User: The target is the UPF0235 protein CVT80_05070 from Alphaproteobacteria, possibly a single domain of it, and the binder is a nanobody.

Target: MAARPRVSAEFDPAPFLDGTPFAVRATPRAGAEALRCEPGPPPVLHVRVTAPPDAGRANAAVVALLARALGVPKTRLELLRGGSGRDKLFRVRP

Starting design: QVQLVESGGGLVQPGGSLRLSCAASGFTFIDYRMNWVRQPPGKGLEWVSAIYGDGSRKYYADSVEGRFTIIRDNDKKMVYLQMTSLKTEDTAVYYCARVPAGNEIIFGGNLEPEGQGTQVTVSS

Backbone model:
Amino acid sequence: MAARPRVSAEFDPAPFLDGTPFAVRATPRAGAEALRCEPGPPPVLHVRVTAPPDAGRANAAVVALLARALGVPKTRLELLRGGSGRDKLFRVRP
Amino acid sequence: QVQLVESGGGLVQPGGSLRLSCAASGFTFIDYRMNWVRQPPGKGLEWVSAIYGDGSRKYYADSVEGRFTIIRDNDKKMVYLQMTSLKTEDTAVYYCARVPAGNEIIFGGNLEPEGQGTQVTVSS
Repeated sequence: MAARPRVSAEFDPAPFLDGTPFAVRATPRAGAEALRCEPGPPPVLHVRVTAPPDAGRANAAVVALLARALGVPKTRLELLRGGSGRDKLFRVRP
Repeated sequence: QVQLVESGGGLVQPGGSLRLSCAASGFTFIDYRMNWVRQPPGKGLEWVSAIYGDGSRKYYADSVEGRFTIIRDNDKKMVYLQMTSLKTEDTAVYYCARVPAGNEIIFGGNLEPEGQGTQVTVSS
């Protein structure tokens, strides 16, 4: 079977941009910075950051990574829940 | 046989411009997200930029955002990195790297170079 991209295989930020809250599972102190989408319903964005696990630095790194991956400014990202835990709820302001 | 061949590096002054090229062969080019990574002197690999197989999305490291542009030509199986406003901190060996298309975006970590790279030196 030849490896070819499937339309649904590439990460698509569009479902995350309409203001609907979405789940994020964060892994701090990782060896790389990465984002993986676990498909839904509901989808979960698994985010690995190299920042240490303290909430302030980990949250800042997660916000920066999400902003890059979703193609939005950091100021459009809202952390709705889970500021001190691995399981977080975010949204992107329309 | 997979090959990635980087070229276009050189010596430039701060503020200058360069365009790097990466010629790809031996694999189905459009099935891969393409990346530029760089290795500054005495340091590890640093991710620079990525582009989707169809060119629909581009990503950049914060340190190069607004100065570098990644481009791919799927007909010619080429990836380019247009660099402007170069700084001494951009001095590095630059490599292109491929990642299979998929639902994971990697902004760093274990992107293994497959070519020899091209040297960019930014110095007065």

How does this design sit on the target?

Advisor: All structures and outcomes here are computed predictions, untested by experiment. Numbering runs sequentially along each chain, without an antibody scheme.

The binder's long CDR3 loop forms backbone hydrogen bonds from Gly102, Asn103, Ile105 and Phe107 to two target stretches, Ala9 to Phe11 and Glu33 to Cys37. Binder Trp47, Tyr59 and Phe107 rest against the target helix carrying Arg68, while binder Tyr52 and Arg57 meet the target loop from Glu10 to Pro13. Salt bridges join binder Arg33, Asp62 and Glu104 to target Glu10, Arg68 and Arg48, respectively.

User: Tell me whether G53S leaves it binding better or worse.

Advisor: Better, by prediction, so this candidate becomes the running best. Binder Gly53 only grazes target Glu10, whereas serine hydrogen-bonds to it through both backbone and side chain. That gain seems to outweigh the loss of binder Gly102's bond to the same glutamate.

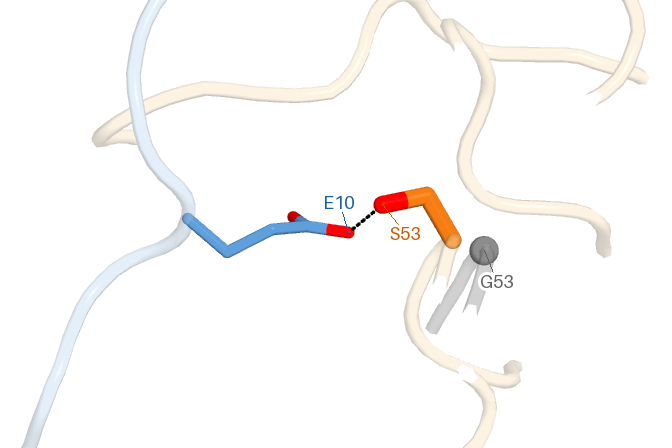
G53S beside target Glu10, with the old side chain gray, the new one orange and target residues blue. These views use one predicted model apiece and draw its polar contacts as dashes; the discussion ignores those that don't recur across predictions.

User: How should E104D be ranked against the running best?

Advisor: Below it in predicted binding. Binder Glu104 lies against target Arg36 and pairs with target Arg48. Aspartate keeps the first contact but loses the salt bridge, probably because it is one carbon shorter. The binder also loses Asp62's salt bridge to target Arg68 and Asn103's backbone bond to target Ala9.

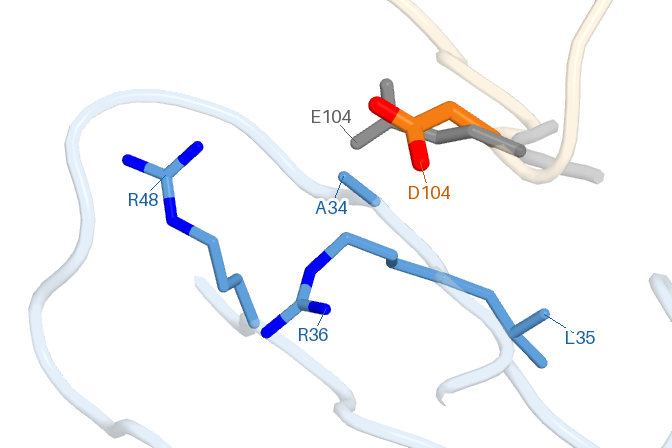
E104D with target Ala34, Leu35, Arg36 and Arg48.

User: Would G109V be considered an affinity-maturing swap?

Advisor: No, it erodes predicted affinity. Binder Gly109 brushes target Gly31 and Ala32, while valine finds no lasting contact. This part of CDR3 may need glycine's small size or backbone freedom.

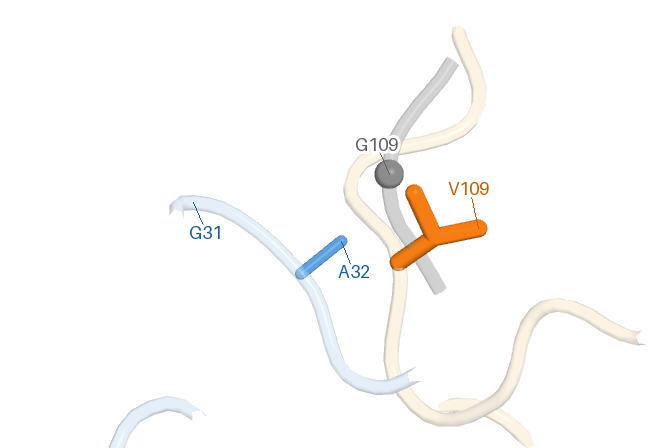
G109V with target Gly31 and Ala32.

User: Does K58T leave binding better or worse?

Advisor: Neither; computed binding looks about equal. Neither lysine nor threonine at binder position 58 steadily touches the target, which probably explains the tolerance. Lysine stays.

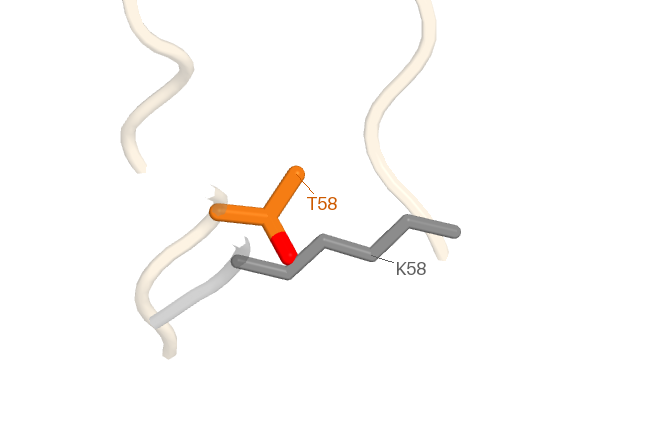
K58T, with no target residue near enough to draw.

User: Where does R57K rank?

Advisor: Far below the running best in predicted binding. Binder Arg57 rests on target Pro13, and with lysine the nanobody cannot be placed reliably. Since the charge is preserved, arginine's reach or flat guanidinium group may be what suits the proline ring.

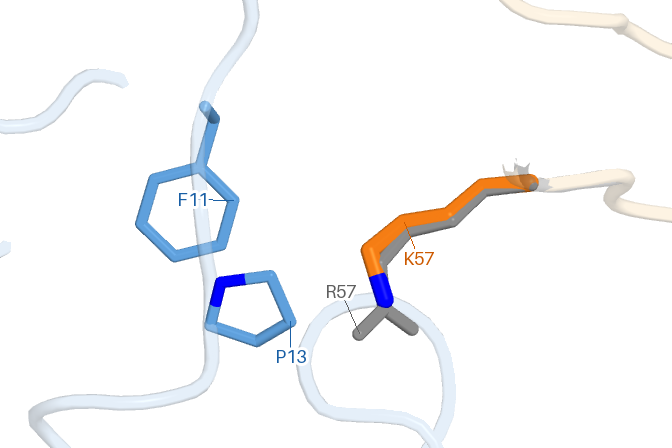
R57K laid onto the earlier design's pose, with target Phe11 and Pro13.

User: Would G102H mature affinity?

Advisor: No, modelled affinity stays flat, and glycine is kept. Binder Gly102 bonds backbone to backbone with target Phe11, whereas histidine only skims target Ala9 through Phe11. Binder Asn103 also loses its backbone pairing with target Cys37, and binder Asp54 approaches the like-charged target Glu10. A new salt bridge between binder Asp31 and target Arg6 may offset these costs.

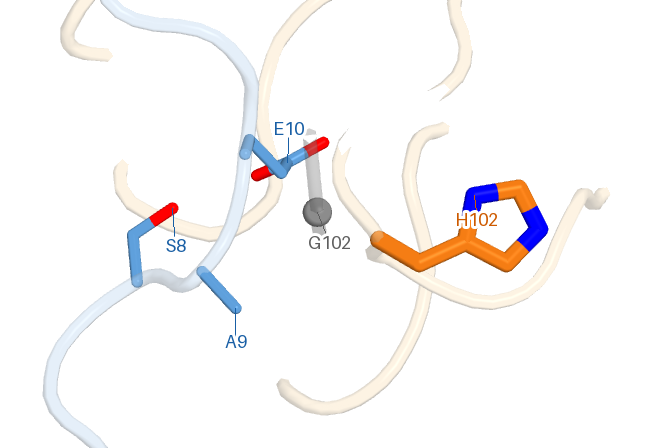
G102H with target Ser8, Ala9 and Glu10.

User: Tell me whether N103I binds better or worse than the running best.

Advisor: Far worse, as predicted. In the running best, binder Asn103 bonds through its backbone to target Ser8, Ala9 and Cys37, while its side chain nestles against that cysteine and bonds to its backbone. Isoleucine yields no trustworthy binding arrangement. Its branched, nonpolar side chain cannot replace the amide's hydrogen bond and may disturb the neighbouring ones.

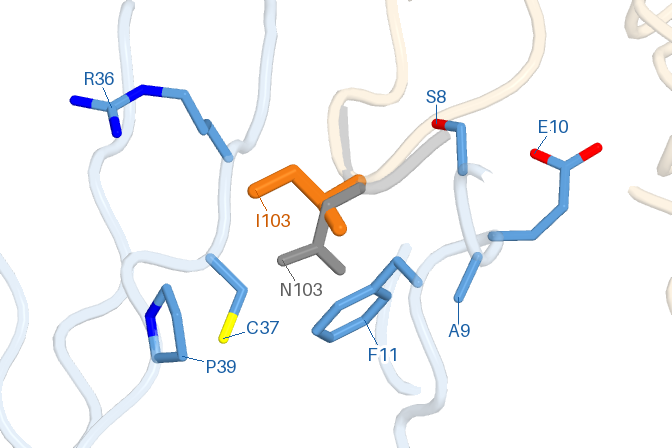
N103I with target Ser8 through Phe11, Arg36, Cys37 and Pro39.

User: How should the E104T candidate be ranked?

Advisor: Below the running best in computed binding. Threonine gives up the salt bridge to target Arg48 and only lightly touches target Leu35 and Arg36. Together with aspartate, it suggests that binder position 104 needs both negative charge and length.

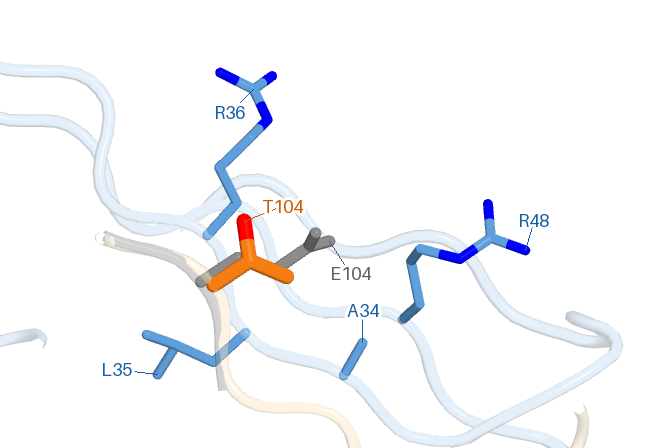
E104T with target Ala34, Leu35, Arg36 and Arg48.

User: Is S53N an affinity-maturing swap?

Advisor: No, expected affinity is about unchanged, so serine remains. Asparagine keeps the backbone bond to target Glu10 and trades serine's side-chain bond for packing, while binder Gly102 regains its bond to that glutamate. Either small polar residue appears able to engage it.

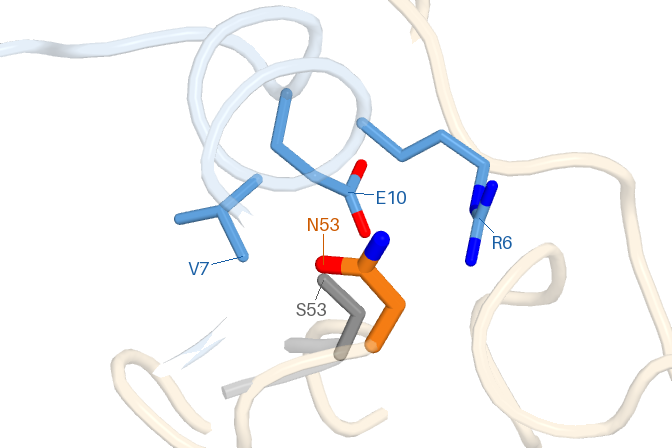
S53N with target Arg6, Val7 and Glu10.

User: Is binding better or worse with Y59S?

Advisor: Worse, according to the prediction. Binder Tyr59 lies against target Arg68 and Ala69 and hydrogen-bonds to the alanine's backbone. Serine scarcely reaches the arginine, so lost coverage of the helix is a likely cause. Binder Asp62 also switches its salt bridge from target Arg68 to Lys74, binder Asn110 settles against target Ala32, and binder Asp54 nears target Glu10.

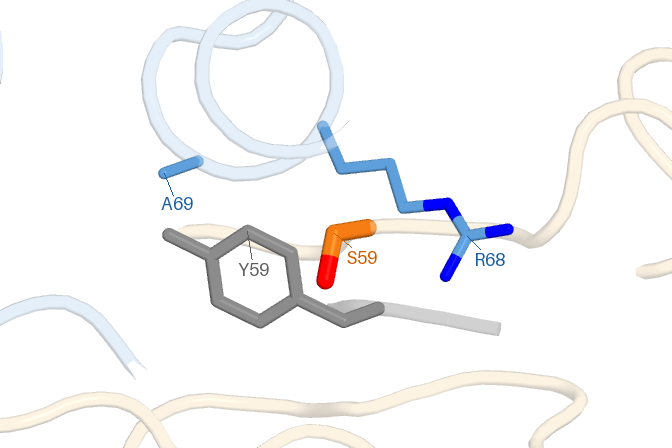
Y59S with target Arg68 and Ala69.

User: How does Y59K rank against the running best?

Advisor: Far below it in predicted binding. No dependable pose emerges, so lysine's contacts are unknown. It removes the ring and hydroxyl that binder Tyr59 presents to the helix, and its positive charge may also repel target Arg68, which could explain a larger drop than with serine.

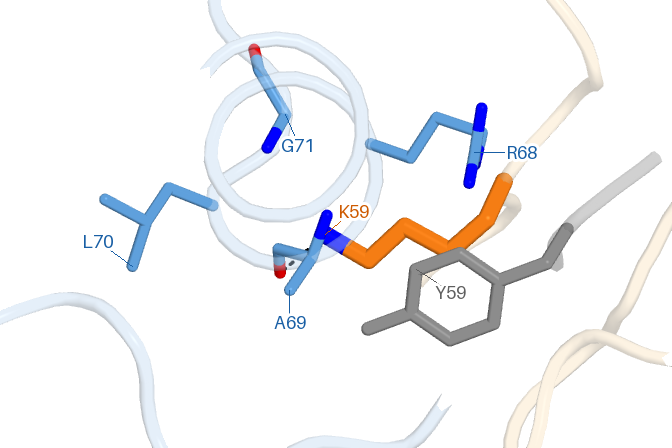
Y59K with target Arg68, Ala69, Leu70 and Gly71.

User: Would R33S count as affinity-maturing?

Advisor: No, computed affinity stays level, and arginine is retained. Binder Arg33's salt bridge with target Glu10 gives way to a faint touch from serine, and binder Asp54 comes close to that glutamate. Both changes look unfavorable, so the contacts don't explain the tie.

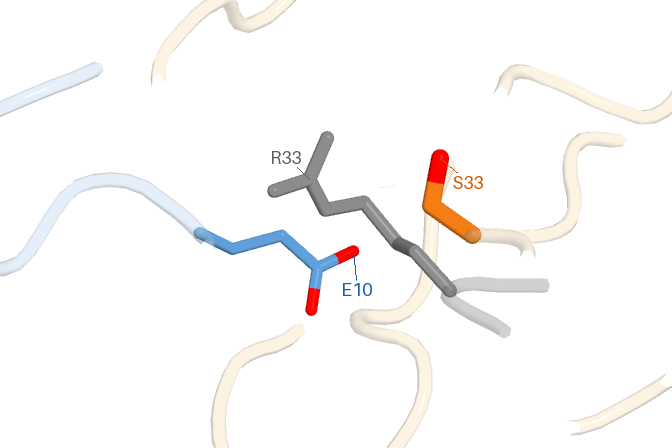
R33S with target Glu10.

User: Tell me whether Y32P leaves binding better or worse.

Advisor: Far worse, in the prediction. Binder Tyr32 has no stable contact with the target, yet the proline candidate has no reliable placement. Proline restricts the backbone and removes its amide hydrogen, so it may distort the CDR1 loop and affect the interface indirectly.

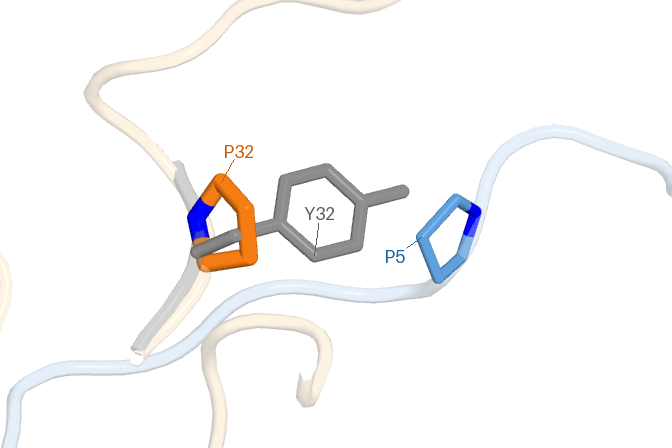
Y32P laid onto the earlier design's pose, with target Pro5.

User: Where should G109H be ranked?

Advisor: Below the running best in modelled binding. Binder Gly109's light touch on target Gly31 and Ala32 disappears, and histidine establishes nothing lasting in its place. As with valine, a side chain here may interfere with the loop's shape.

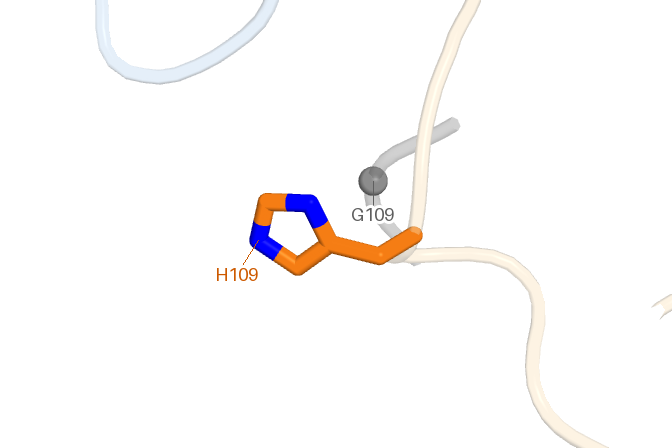
G109H with the old binder laid onto the new pose and no target residue near enough to draw.

User: Would N110G mature affinity?

Advisor: Yes, predicted affinity rises greatly, making G53S/N110G the running best. Neither asparagine nor glycine at binder position 110 holds a target contact. However, binder Gly108 gains a backbone-to-backbone bond with target Glu33, while binder Asn103 loses its bond to target Ala9. Glycine's flexibility plausibly lets CDR3 fit the target strand better.

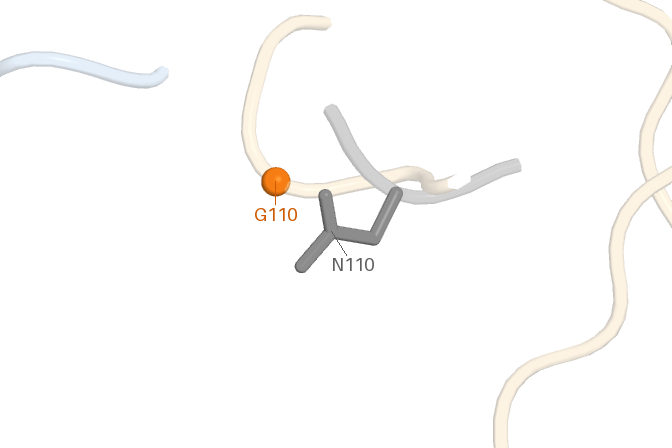
N110G, with no target residue near enough to draw.

User: On this new background, does G109H leave binding better or worse?

Advisor: Far worse, as computed. Where binder Gly109 only brushes target Gly31 and Ala32, histidine now presses against target Ala32 and Thr50. But binder Gly108 loses its bond to target Glu33, suggesting that the added packing comes at the expense of a more valuable backbone arrangement.

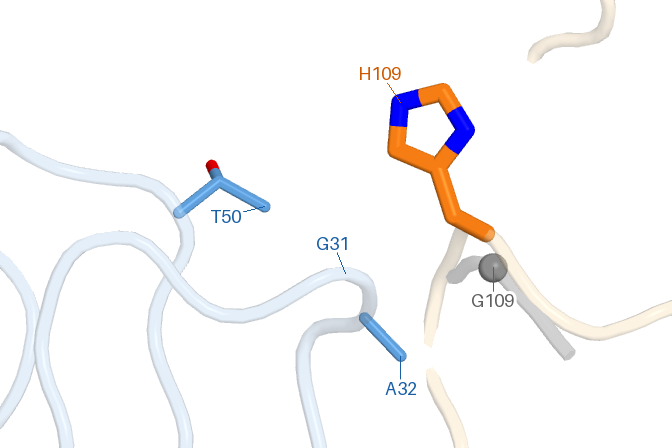
G109H with target Gly31, Ala32 and Thr50.

User: How should Y52K be ranked?

Advisor: Below the running best in predicted binding. Like binder Tyr52, lysine lies against target Glu10 and bonds to the backbone of target Phe11, but it lacks tyrosine's packing against that phenylalanine. Binder Tyr59 also loses its bond to target Ala69, while binder Tyr60 gains a backbone bond to target Arg68. Placing a positive charge by the glutamate apparently does not repay those losses.

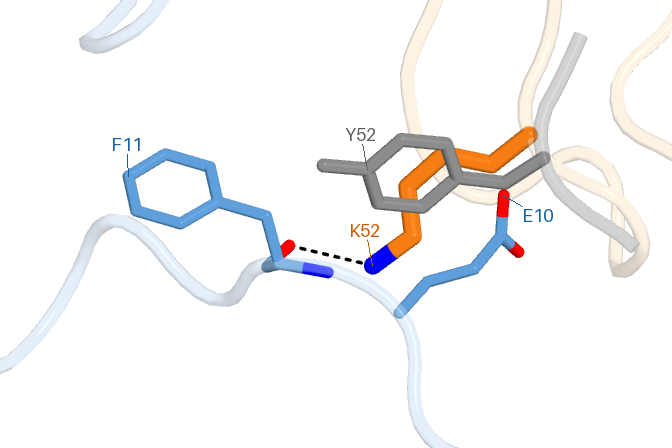
Y52K with target Glu10 and Phe11.

User: Which candidate ranks highest overall?

Advisor: G53S/N110G, which is predicted to bind far better than the start and has a confidently modelled interface.

Its sequence: QVQLVESGGGLVQPGGSLRLSCAASGFTFIDYRMNWVRQPPGKGLEWVSAIYSDGSRKYYADSVEGRFTIIRDNDKKMVYLQMTSLKTEDTAVYYCARVPAGNEIIFGGGLEPEGQGTQVTVSS

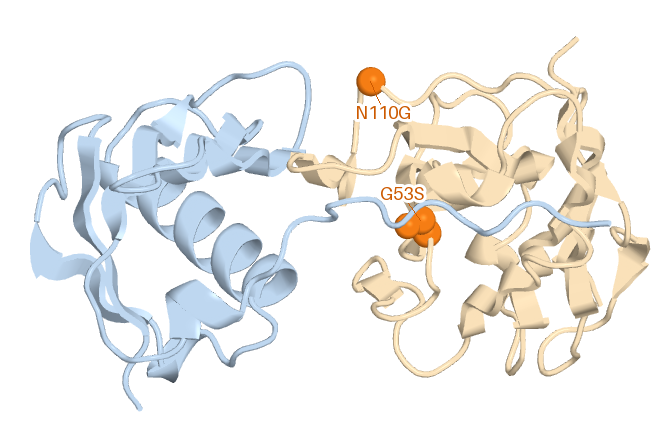
The whole complex, with the target pale blue, the binder pale orange and the G53S/N110G positions as orange spheres.

User: What does this target want from a binder?

Advisor: The predictions favor a CDR3 whose backbone pairs with the target's: binder Gly102 with target Phe11, and binder Asn103, Ile105, Phe107 and Gly108 along the target strand from Cys37 to Glu33. Glycines at binder positions 109 and 110 appear to support that fit.

For binder side chains, they favor a small polar residue at 53 beside target Glu10, tyrosine at 52 against target Phe11, and arginine at 57 on target Pro13. They also favor tyrosine at 59 on the target helix, asparagine at 103 against target Cys37, and a long acidic side chain at 104 to reach target Arg48. Binder positions 33, 58 and 102 tolerate the swaps tried.

In the binder, the predictions argue against lysine at 52, 57 or 59, shorter side chains at 59 or 104, isoleucine at 103, proline at 32 and added bulk at 109.